The target, a PTS EIIA type-2 domain-containing protein from Bacteria candidate phyla: MEILDILHPQCVNLNLKAKTKNELFEEMVDMMAAAGLLTNKKTALAAVKEREKLMSTGIGDGVAIPHAKCNAAEHLVAAFGRTGTGINYQSLDDEPVYLIFLLVTPESESSPHVKALARISRLLKHKFLRQSLLEAKTAQEVLDIIRDEDRRI

The starting binder, a 123-residue nanobody: QVQLVESGGGLVQAGGSLRLSCAASGFDSDYFNYGWYRQAPGKEREFVAAINIILEKTYYADSVKGRFTISRDNAKNTVYLQMNSLKPEDTAVYYCAVGAVPLSPVPEEYDYWGQGTQVTVSS

Modelled complex:
């Protein structure tokens, strides 16, 4: 699976307005719903919030991967978000989050869910890639950066 | 598919040390978050420590910070839990698990679990 199979161009936001973790989830889930990718926006948002309560999905180095398995989409879908101001996310390294990949996965797609999380985590290990995403000026640049690095690994 | 086998448990006096091993076979490169959990008699399974072997990040439950160290031997697909300054309260069956999501206490986010190894700390 390639990340661009699940990350749609309409779900790339380079200038998130959210100031808190919960506002971030709302803004990103709203974007996915507006793109027609969710069958139930409220279910998706509630599931992401409930998953976050169990353990922070802020994995460090300015990155978070909020996610949930719930029947709010027909297939696994992802969204990308960036904020310049940083969000207090209670990440593992106690640093603010600037880059966000949010995943919503139907309950029936457990294997794709695990594979997508693993692939996104592996992609974001590289400081060069994180810096490129922070500097990207358009949604297409974000997609190009992700596609090129995903094919290298 | 990944299979996890724990070893290194046993009986030890309070203040002593043990090193647990979690050997993974059938390794899938998409699985890189390893966790140690424990379950004492009559209690729920609780999180002990986790490592993301790609991002090289670790996390510990407050009850074990400074006493336990999670580590990894990449060449052998093995994750370790070094347990020092053991207390009777550490007595439990210790489980290894692996998944893609880092540092989750929720079993459903770890796809594979080991059978467990008993650690008994006598006072």
């Amino acid at each position: 699976m390639e990340i661009l199979d699940i990350l749609h161009p309409q779900c790339v936001n380079l200038n998130l307005k959210a100031k808190t973790k919960n506002e971030l989830f709302e803004e990103m889930v709203d974007m996915m719903a507006a793109a027609g990718l969710l069958t139930n926006k409220k279910t998706a948002l509630a599931a992401v919030k409930e998953r976050e309560k169990l353990m922070s999905t802020g994995i460090g180095d300015g990155v978070a991967i909020p996610h949930a398995k719930c029947n709010a989409a027909e297939h696994l879908v992802a969204a990308f978000g960036r904020t310049g101001t940083g969000i207090n996310y209670q990440s593992l390294d106690d640093e603010p989050v600037y880059l966000i990949f949010l995943l919503v996965t139907p309950e029936s797609e457990s294997s794709p869910h695990v594979k997508a999380l693993a692939r996104i985590s592996r992609l974001l290990k590289h400081k060069f890639l994180r810096q490129s995403l922070l500097e990207a000026k358009t949604a297409q640049e974000v997609l190009d950066i992700i596609r090129d690095e995903d094919r290298r690994i | 598919q990944v299979q996890l086998v724990e070893s290194g448990g046993g009986l030890v006096q309070a203040g002593g040390s043990l090193r647990l091993s979690c050997a993974a076979s059938g390794f899938d490169s998409d699985y890189f978050n390893y966790g140690w959990y424990r379950q004492a008699p009559g209690k729920e399974r609780e999180f002990v420590a986790a490592i993301n072997i790609i991002l090289e990040k670790t996390y510990y439950a407050d009850s074990v910070k400074g006493r336990f160290t999670i580590s990894r031997d990449n060449a052998k697909n093995t994750v370790y839990l070094q347990m020092n300054s053991l207390k009777p309260e550490d007595t439990a069956v210790y489980y290894c698990a692996v998944g893609a999501v880092p540092l989750s206490p929720v079993p459903e986010e770890y796809d594979y679990w080991g059978q467990g190894t008993q650690v008994t700390v006598s006072s």

The site combines a helical face, running from target Val114 to Lys125, with a largely hydrophobic patch at Leu54, Met55, Ile59 and Leu92, bordered by Arg51. The binder's CDR1 lies against the helix, CDR2 reaches the patch, and CDR3 spans both. Numbering is sequential along each chain. All structures and binding outcomes here are computed predictions, not measurements.

For the first variant, p.Leu103Thr + p.Glu109Gln, the model predicts impaired binding. In the parent, binder Leu103 rests on target Met55 and Leu92, and Glu109 forms a salt bridge with target Arg51. The variant cannot be placed reliably. Less hydrophobic surface and a missing charge could each be responsible.

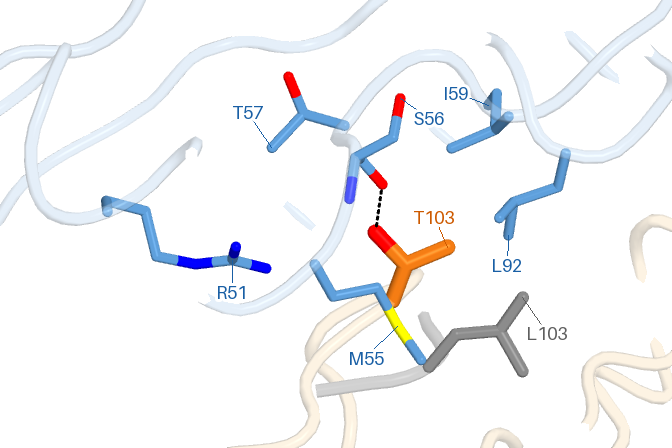
The p.Leu103Thr mutation near target Met55, Ile59 and Leu92, with the old side chain gray, the new one orange and target residues blue. These views use one predicted model apiece and draw its polar contacts as dashes; the description keeps to bonds found in a majority of the models.

By the model's reckoning, p.Leu103Phe is about as good a binder as the parent. The ring meets target Met55 and Leu92 just as leucine does, while binder Leu55 loses touch with target Lys125. The patch apparently accepts a larger hydrophobe without rewarding it, and leucine stays.

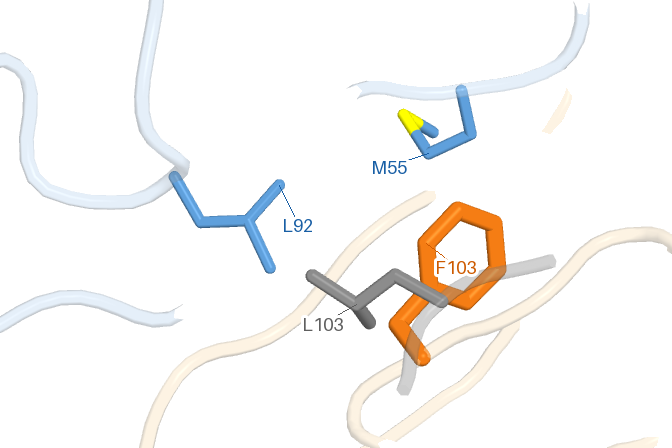
The p.Leu103Phe mutation beside target Met55 and Leu92.

Against the parent, p.Lys57Asp + p.Tyr59Val is predicted to be weaker. Binder Lys57 normally lies on target Ile59 and pairs with Asp61, while binder Tyr59 covers Met55 and Leu92. No dependable complex emerges. Plausibly, aspartate repels Asp61 and valine is too short to cover the patch.

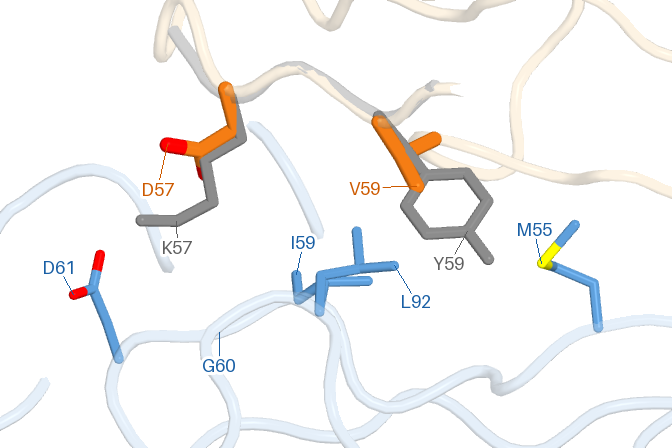
The p.Lys57Asp + p.Tyr59Val variant laid onto the parent's pose, near target Met55, Ile59, Asp61 and Leu92.

With p.Ser29Glu + p.Ala100Pro + p.Pro107Glu, binding would probably be much improved. Binder Glu29 replaces a backbone hydrogen bond to target Arg122 with side-chain packing and a salt bridge. Pro100 keeps alanine's seat on target Val114, Leu117 and Ala118, and its ring may stiffen CDR3. Position 107 makes no lasting contact either way.

The pose also shifts, bringing binder Leu55, Lys57 and Pro102 onto target Leu92, with Lys57 hydrogen-bonding to its backbone. In CDR1, Asp30 gives up its bridge to Arg122, Tyr31 leaves Val114 and Phe32 leaves Ala118. No single mutation can take the credit, and all three go into the new parent.

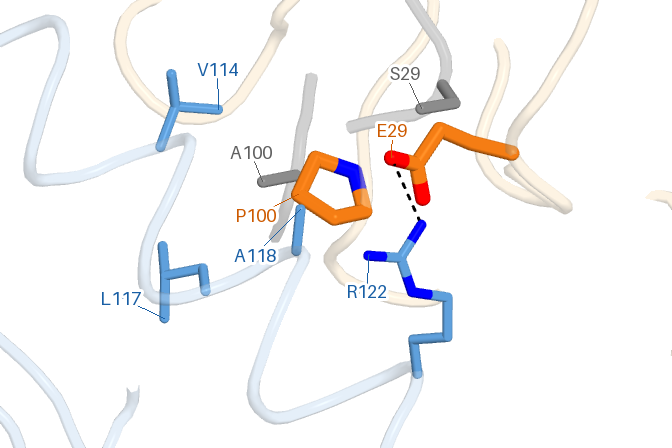
The p.Ala100Pro and p.Ser29Glu mutations with target Val114, Leu117, Ala118 and Arg122.

Next comes p.Leu55Gly + p.Tyr59Gln + p.Glu109Ile, for which predicted affinity worsens sharply. In the current parent, binder Leu55 sits on target Leu92 and Tyr59 on Met55, while Glu109 bridges to Arg51 and hydrogen-bonds to His67. The model finds no convincing arrangement for the variant, perhaps because it strips hydrophobic cover from the patch and also puts a nonpolar group against polar partners.

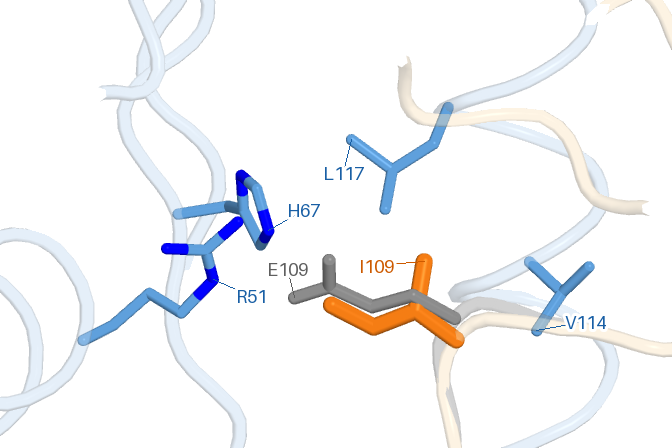
The p.Glu109Ile mutation near target Arg51, His67, Val114 and Leu117.

Computed affinity following p.Asp28Gly + p.Ser104Phe + p.Tyr112Phe decreases relative to the parent. Binder positions 28 and 112 lose only glancing contacts, with target Arg122 and Lys115 respectively. Ser104 merely grazes target Arg51, whereas Phe104 settles on Met55 and Leu92.

In the shifted pose, binder Tyr59 gains Leu92 and Val106 gains Leu54. However, Leu103 loses Met55, Pro102 loses Ile59, and Asp111 loses its salt bridge to Lys115. The new ring may be competing for surface that its neighbours already cover.

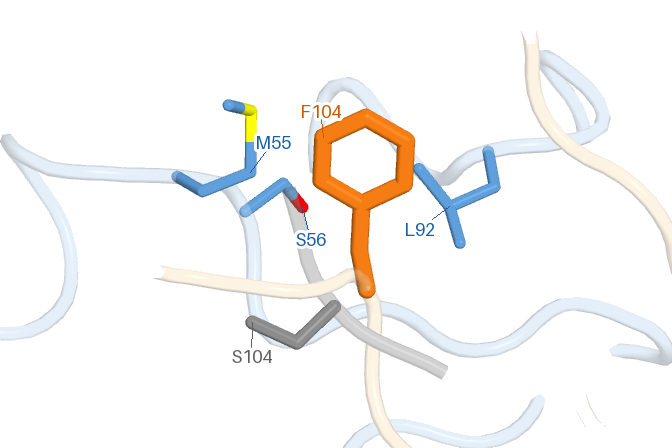
The p.Ser104Phe mutation near target Met55, Ser56 and Leu92, with the old binder laid onto the new pose.

The model's verdict on p.Tyr31Phe + p.Lys57Val + p.Asp111Trp is severely impaired binding. The parent has binder Tyr31 on target Ala118, Lys57 bonded to the Leu92 backbone, and Asp111 against Val114 and paired with Lys115. The variant's placement is uncertain. Valine and tryptophan cannot reproduce those polar interactions, which seems a likelier cause than the lost tyrosine hydroxyl.

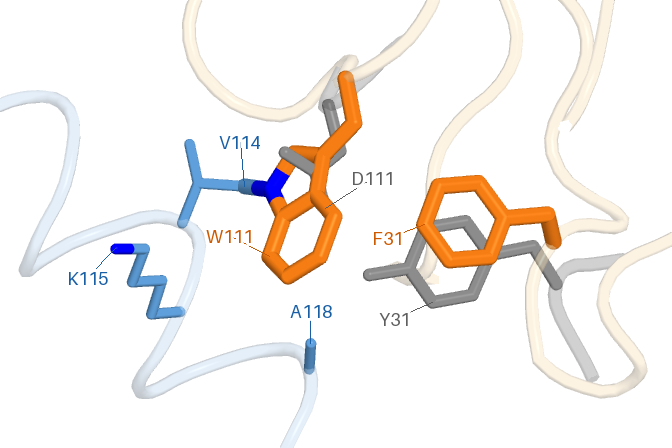
The p.Asp111Trp and p.Tyr31Phe mutations near target Val114, Lys115 and Ala118.

The p.Phe32Pro + p.Val106Ile variant is modelled as a far stronger binder than the parent. Binder Val106 touches target Arg51, and the longer isoleucine reaches Leu54 as well. Binder Leu55 also picks up target Asp93. Position 32 only brushes target Lys125 with either residue, so any contribution from proline may come through loop shape. The contacts hardly account for so large a gain, and both mutations are carried forward.

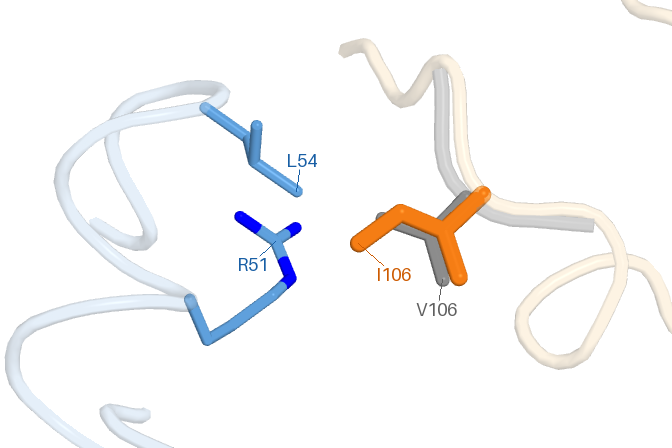
The p.Val106Ile mutation beside target Arg51 and Leu54.

Compared with this parent, p.Ser104Gln is predicted to be far weaker. Binder Ser104 has only a marginal contact with target Arg51, yet this mutation alone leaves the model unable to settle on a complex. Together with the Phe104 variant, that suggests the loop needs a small residue here, for reasons of space or conformation.

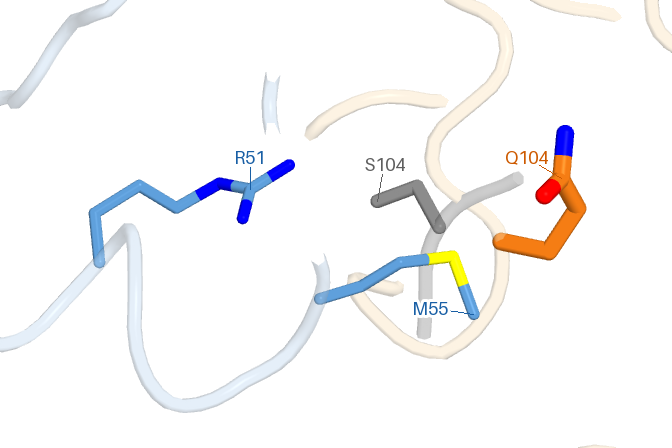
The p.Ser104Gln mutation near target Arg51 and Met55.

If p.Tyr31Gly + p.Asn52Tyr + p.Pro102Thr were made, binding would probably be badly compromised. Binder Gly31 loses tyrosine's contact with target Ala118. Tyr52 lies on Leu92, which asparagine only skims, and hydrogen-bonds to the backbone of target Ile59. Thr102 keeps proline's contact with Ile59.

Along the helix, binder Pro100 gains a backbone hydrogen bond to Ser121 but cedes Leu117 to Val101, and Asp111 comes away from Lys115. The new contacts apparently do not make up for this loosened grip on the helix.

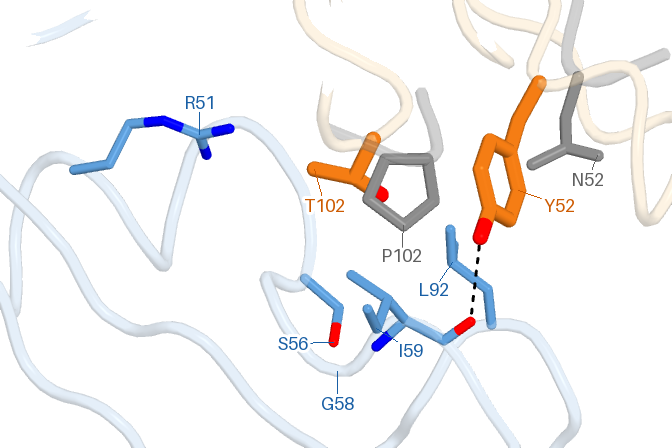
The p.Pro102Thr and p.Asn52Tyr mutations near target Arg51, Gly58, Ile59 and Leu92.

For p.Tyr31Lys + p.Pro100Gln + p.Leu103Phe, expected affinity is much worse. The parent uses these positions to cover target Ala118, the Val114 and Leu117 surface, and Met55 with Leu92. The variant yields no trustworthy structure. Since Phe103 is tolerated in the starting design, suspicion falls on the long polar side chains facing the helix's nonpolar surface.

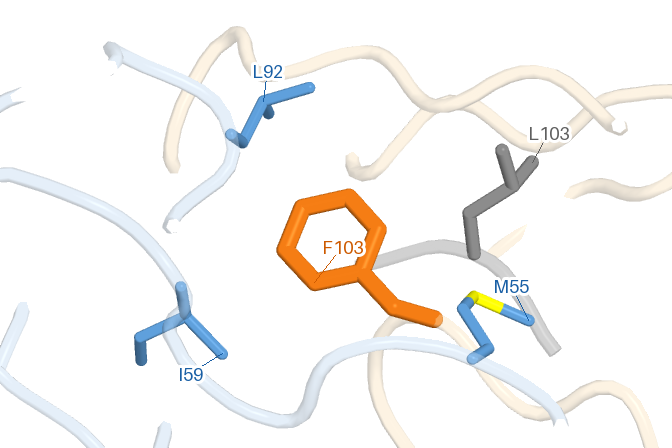
The p.Leu103Phe mutation near target Met55, Ile59 and Leu92.

Predicted affinity after p.Tyr31Leu + p.Asn52Leu + p.Asp111Gly falls far below the parent's, and the binder's position becomes ill-defined. Leucine replaces both the ring on target Ala118 and the amide beside Leu92, while glycine removes the side chain that meets Val114 and Lys115. Losing that salt bridge is a plausible cause, though it is not tested alone.

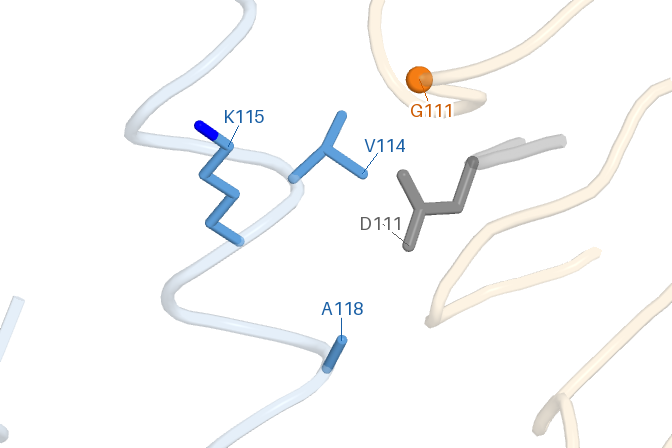
The p.Asp111Gly mutation near target Val114, Lys115 and Ala118.

The prediction for p.Asp28Lys + p.Tyr59Trp + p.Pro100Thr is strongly impaired binding, with no reliable geometry. Binder Asp28 is on the fringe of target Arg122, where lysine brings a like charge. Tryptophan may be too bulky for Tyr59's place on Met55, and threonine puts a hydroxyl where Pro100 meets Val114, Leu117 and Ala118.

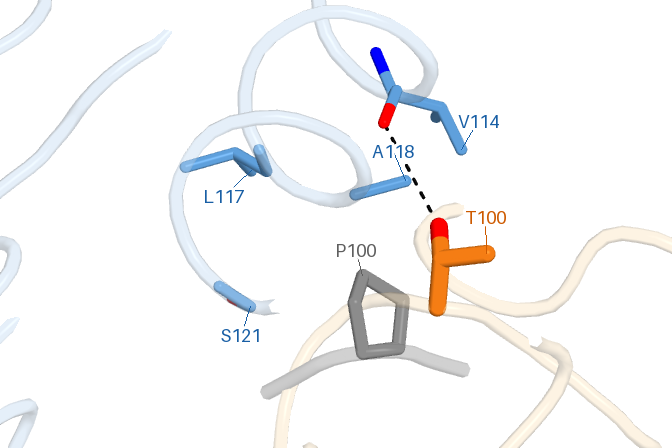
The p.Pro100Thr mutation near target Val114, Leu117, Ala118 and Ser121.

In the model's estimate, p.Pro100Lys + p.Tyr110Ile is a much weaker binder than the parent, and it cannot be positioned with confidence. Binder Tyr110 scarcely reaches target Val114, although it may support the loop. Lysine at 100 is the more obvious suspect, being long and charged in a nonpolar spot near target Arg122.

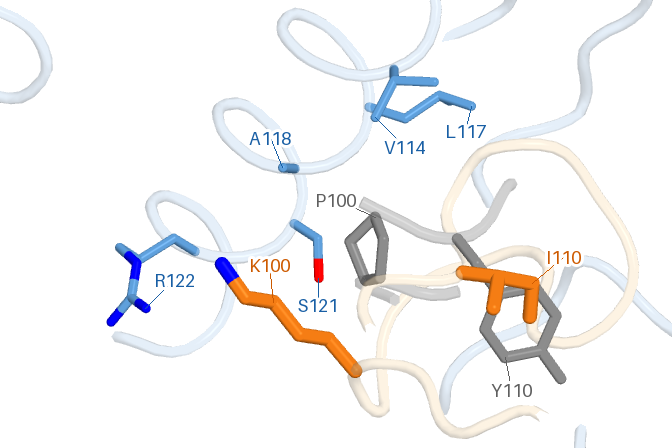
The p.Pro100Lys + p.Tyr110Ile mutations near target Val114, Leu117, Ala118, Ser121 and Arg122.

Set against the parent, p.Asp28Phe is predicted to be stronger, and it is kept. Binder Asp28 has only a faint contact with target Arg122, and phenylalanine has no persistent contact at all. The interface does not explain the gain, which might reflect a change in CDR1 conformation.

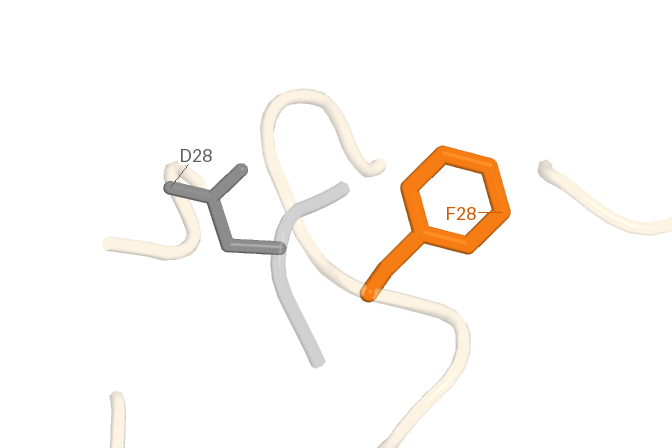
The p.Asp28Phe mutation, with the old binder laid onto the new pose and no target residue close enough to draw.

The best design therefore carries p.Asp28Phe + p.Ser29Glu + p.Phe32Pro + p.Ala100Pro + p.Val106Ile + p.Pro107Glu. It is predicted to bind far better than the starting nanobody, through a confidently modelled interface.

Its sequence is: QVQLVESGGGLVQAGGSLRLSCAASGFFEDYPNYGWYRQAPGKEREFVAAINIILEKTYYADSVKGRFTISRDNAKNTVYLQMNSLKPEDTAVYYCAVGPVPLSPIEEEYDYWGQGTQVTVSS

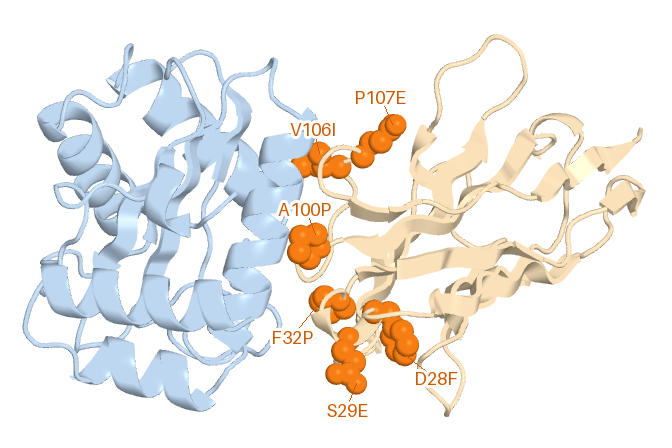
The whole final complex, with the target pale blue, the binder pale orange and side chains that differ from the start as orange spheres.

For this target, the predictions favor hydrophobic cover of the patch. Binder Tyr59, Leu103 and Pro105 lie on target Met55, binder Leu55 and Leu103 on Leu92, Pro102 on Ile59, and Ile106 on Leu54 and Arg51. On the helix they favor a compact nonpolar residue at binder position 100, as with proline against Val114, Leu117 and Ala118, and Tyr31 alongside it.

Around these surfaces they favor acidic binder side chains facing the target's basic ones: Glu109 at Arg51 and His67, Asp111 at Lys115, and a CDR1 carboxylate at Arg122, supplied in the final design by Asp30 rather than Glu29. Binder Lys57 adds a hydrogen bond to the Leu92 backbone.

The predictions disfavor enlarging Ser104, placing polar or charged residues at 100, and removing the salt bridges or the cover on the patch. Only the first of these rests on an isolated mutation, and the others are inferred from combinations.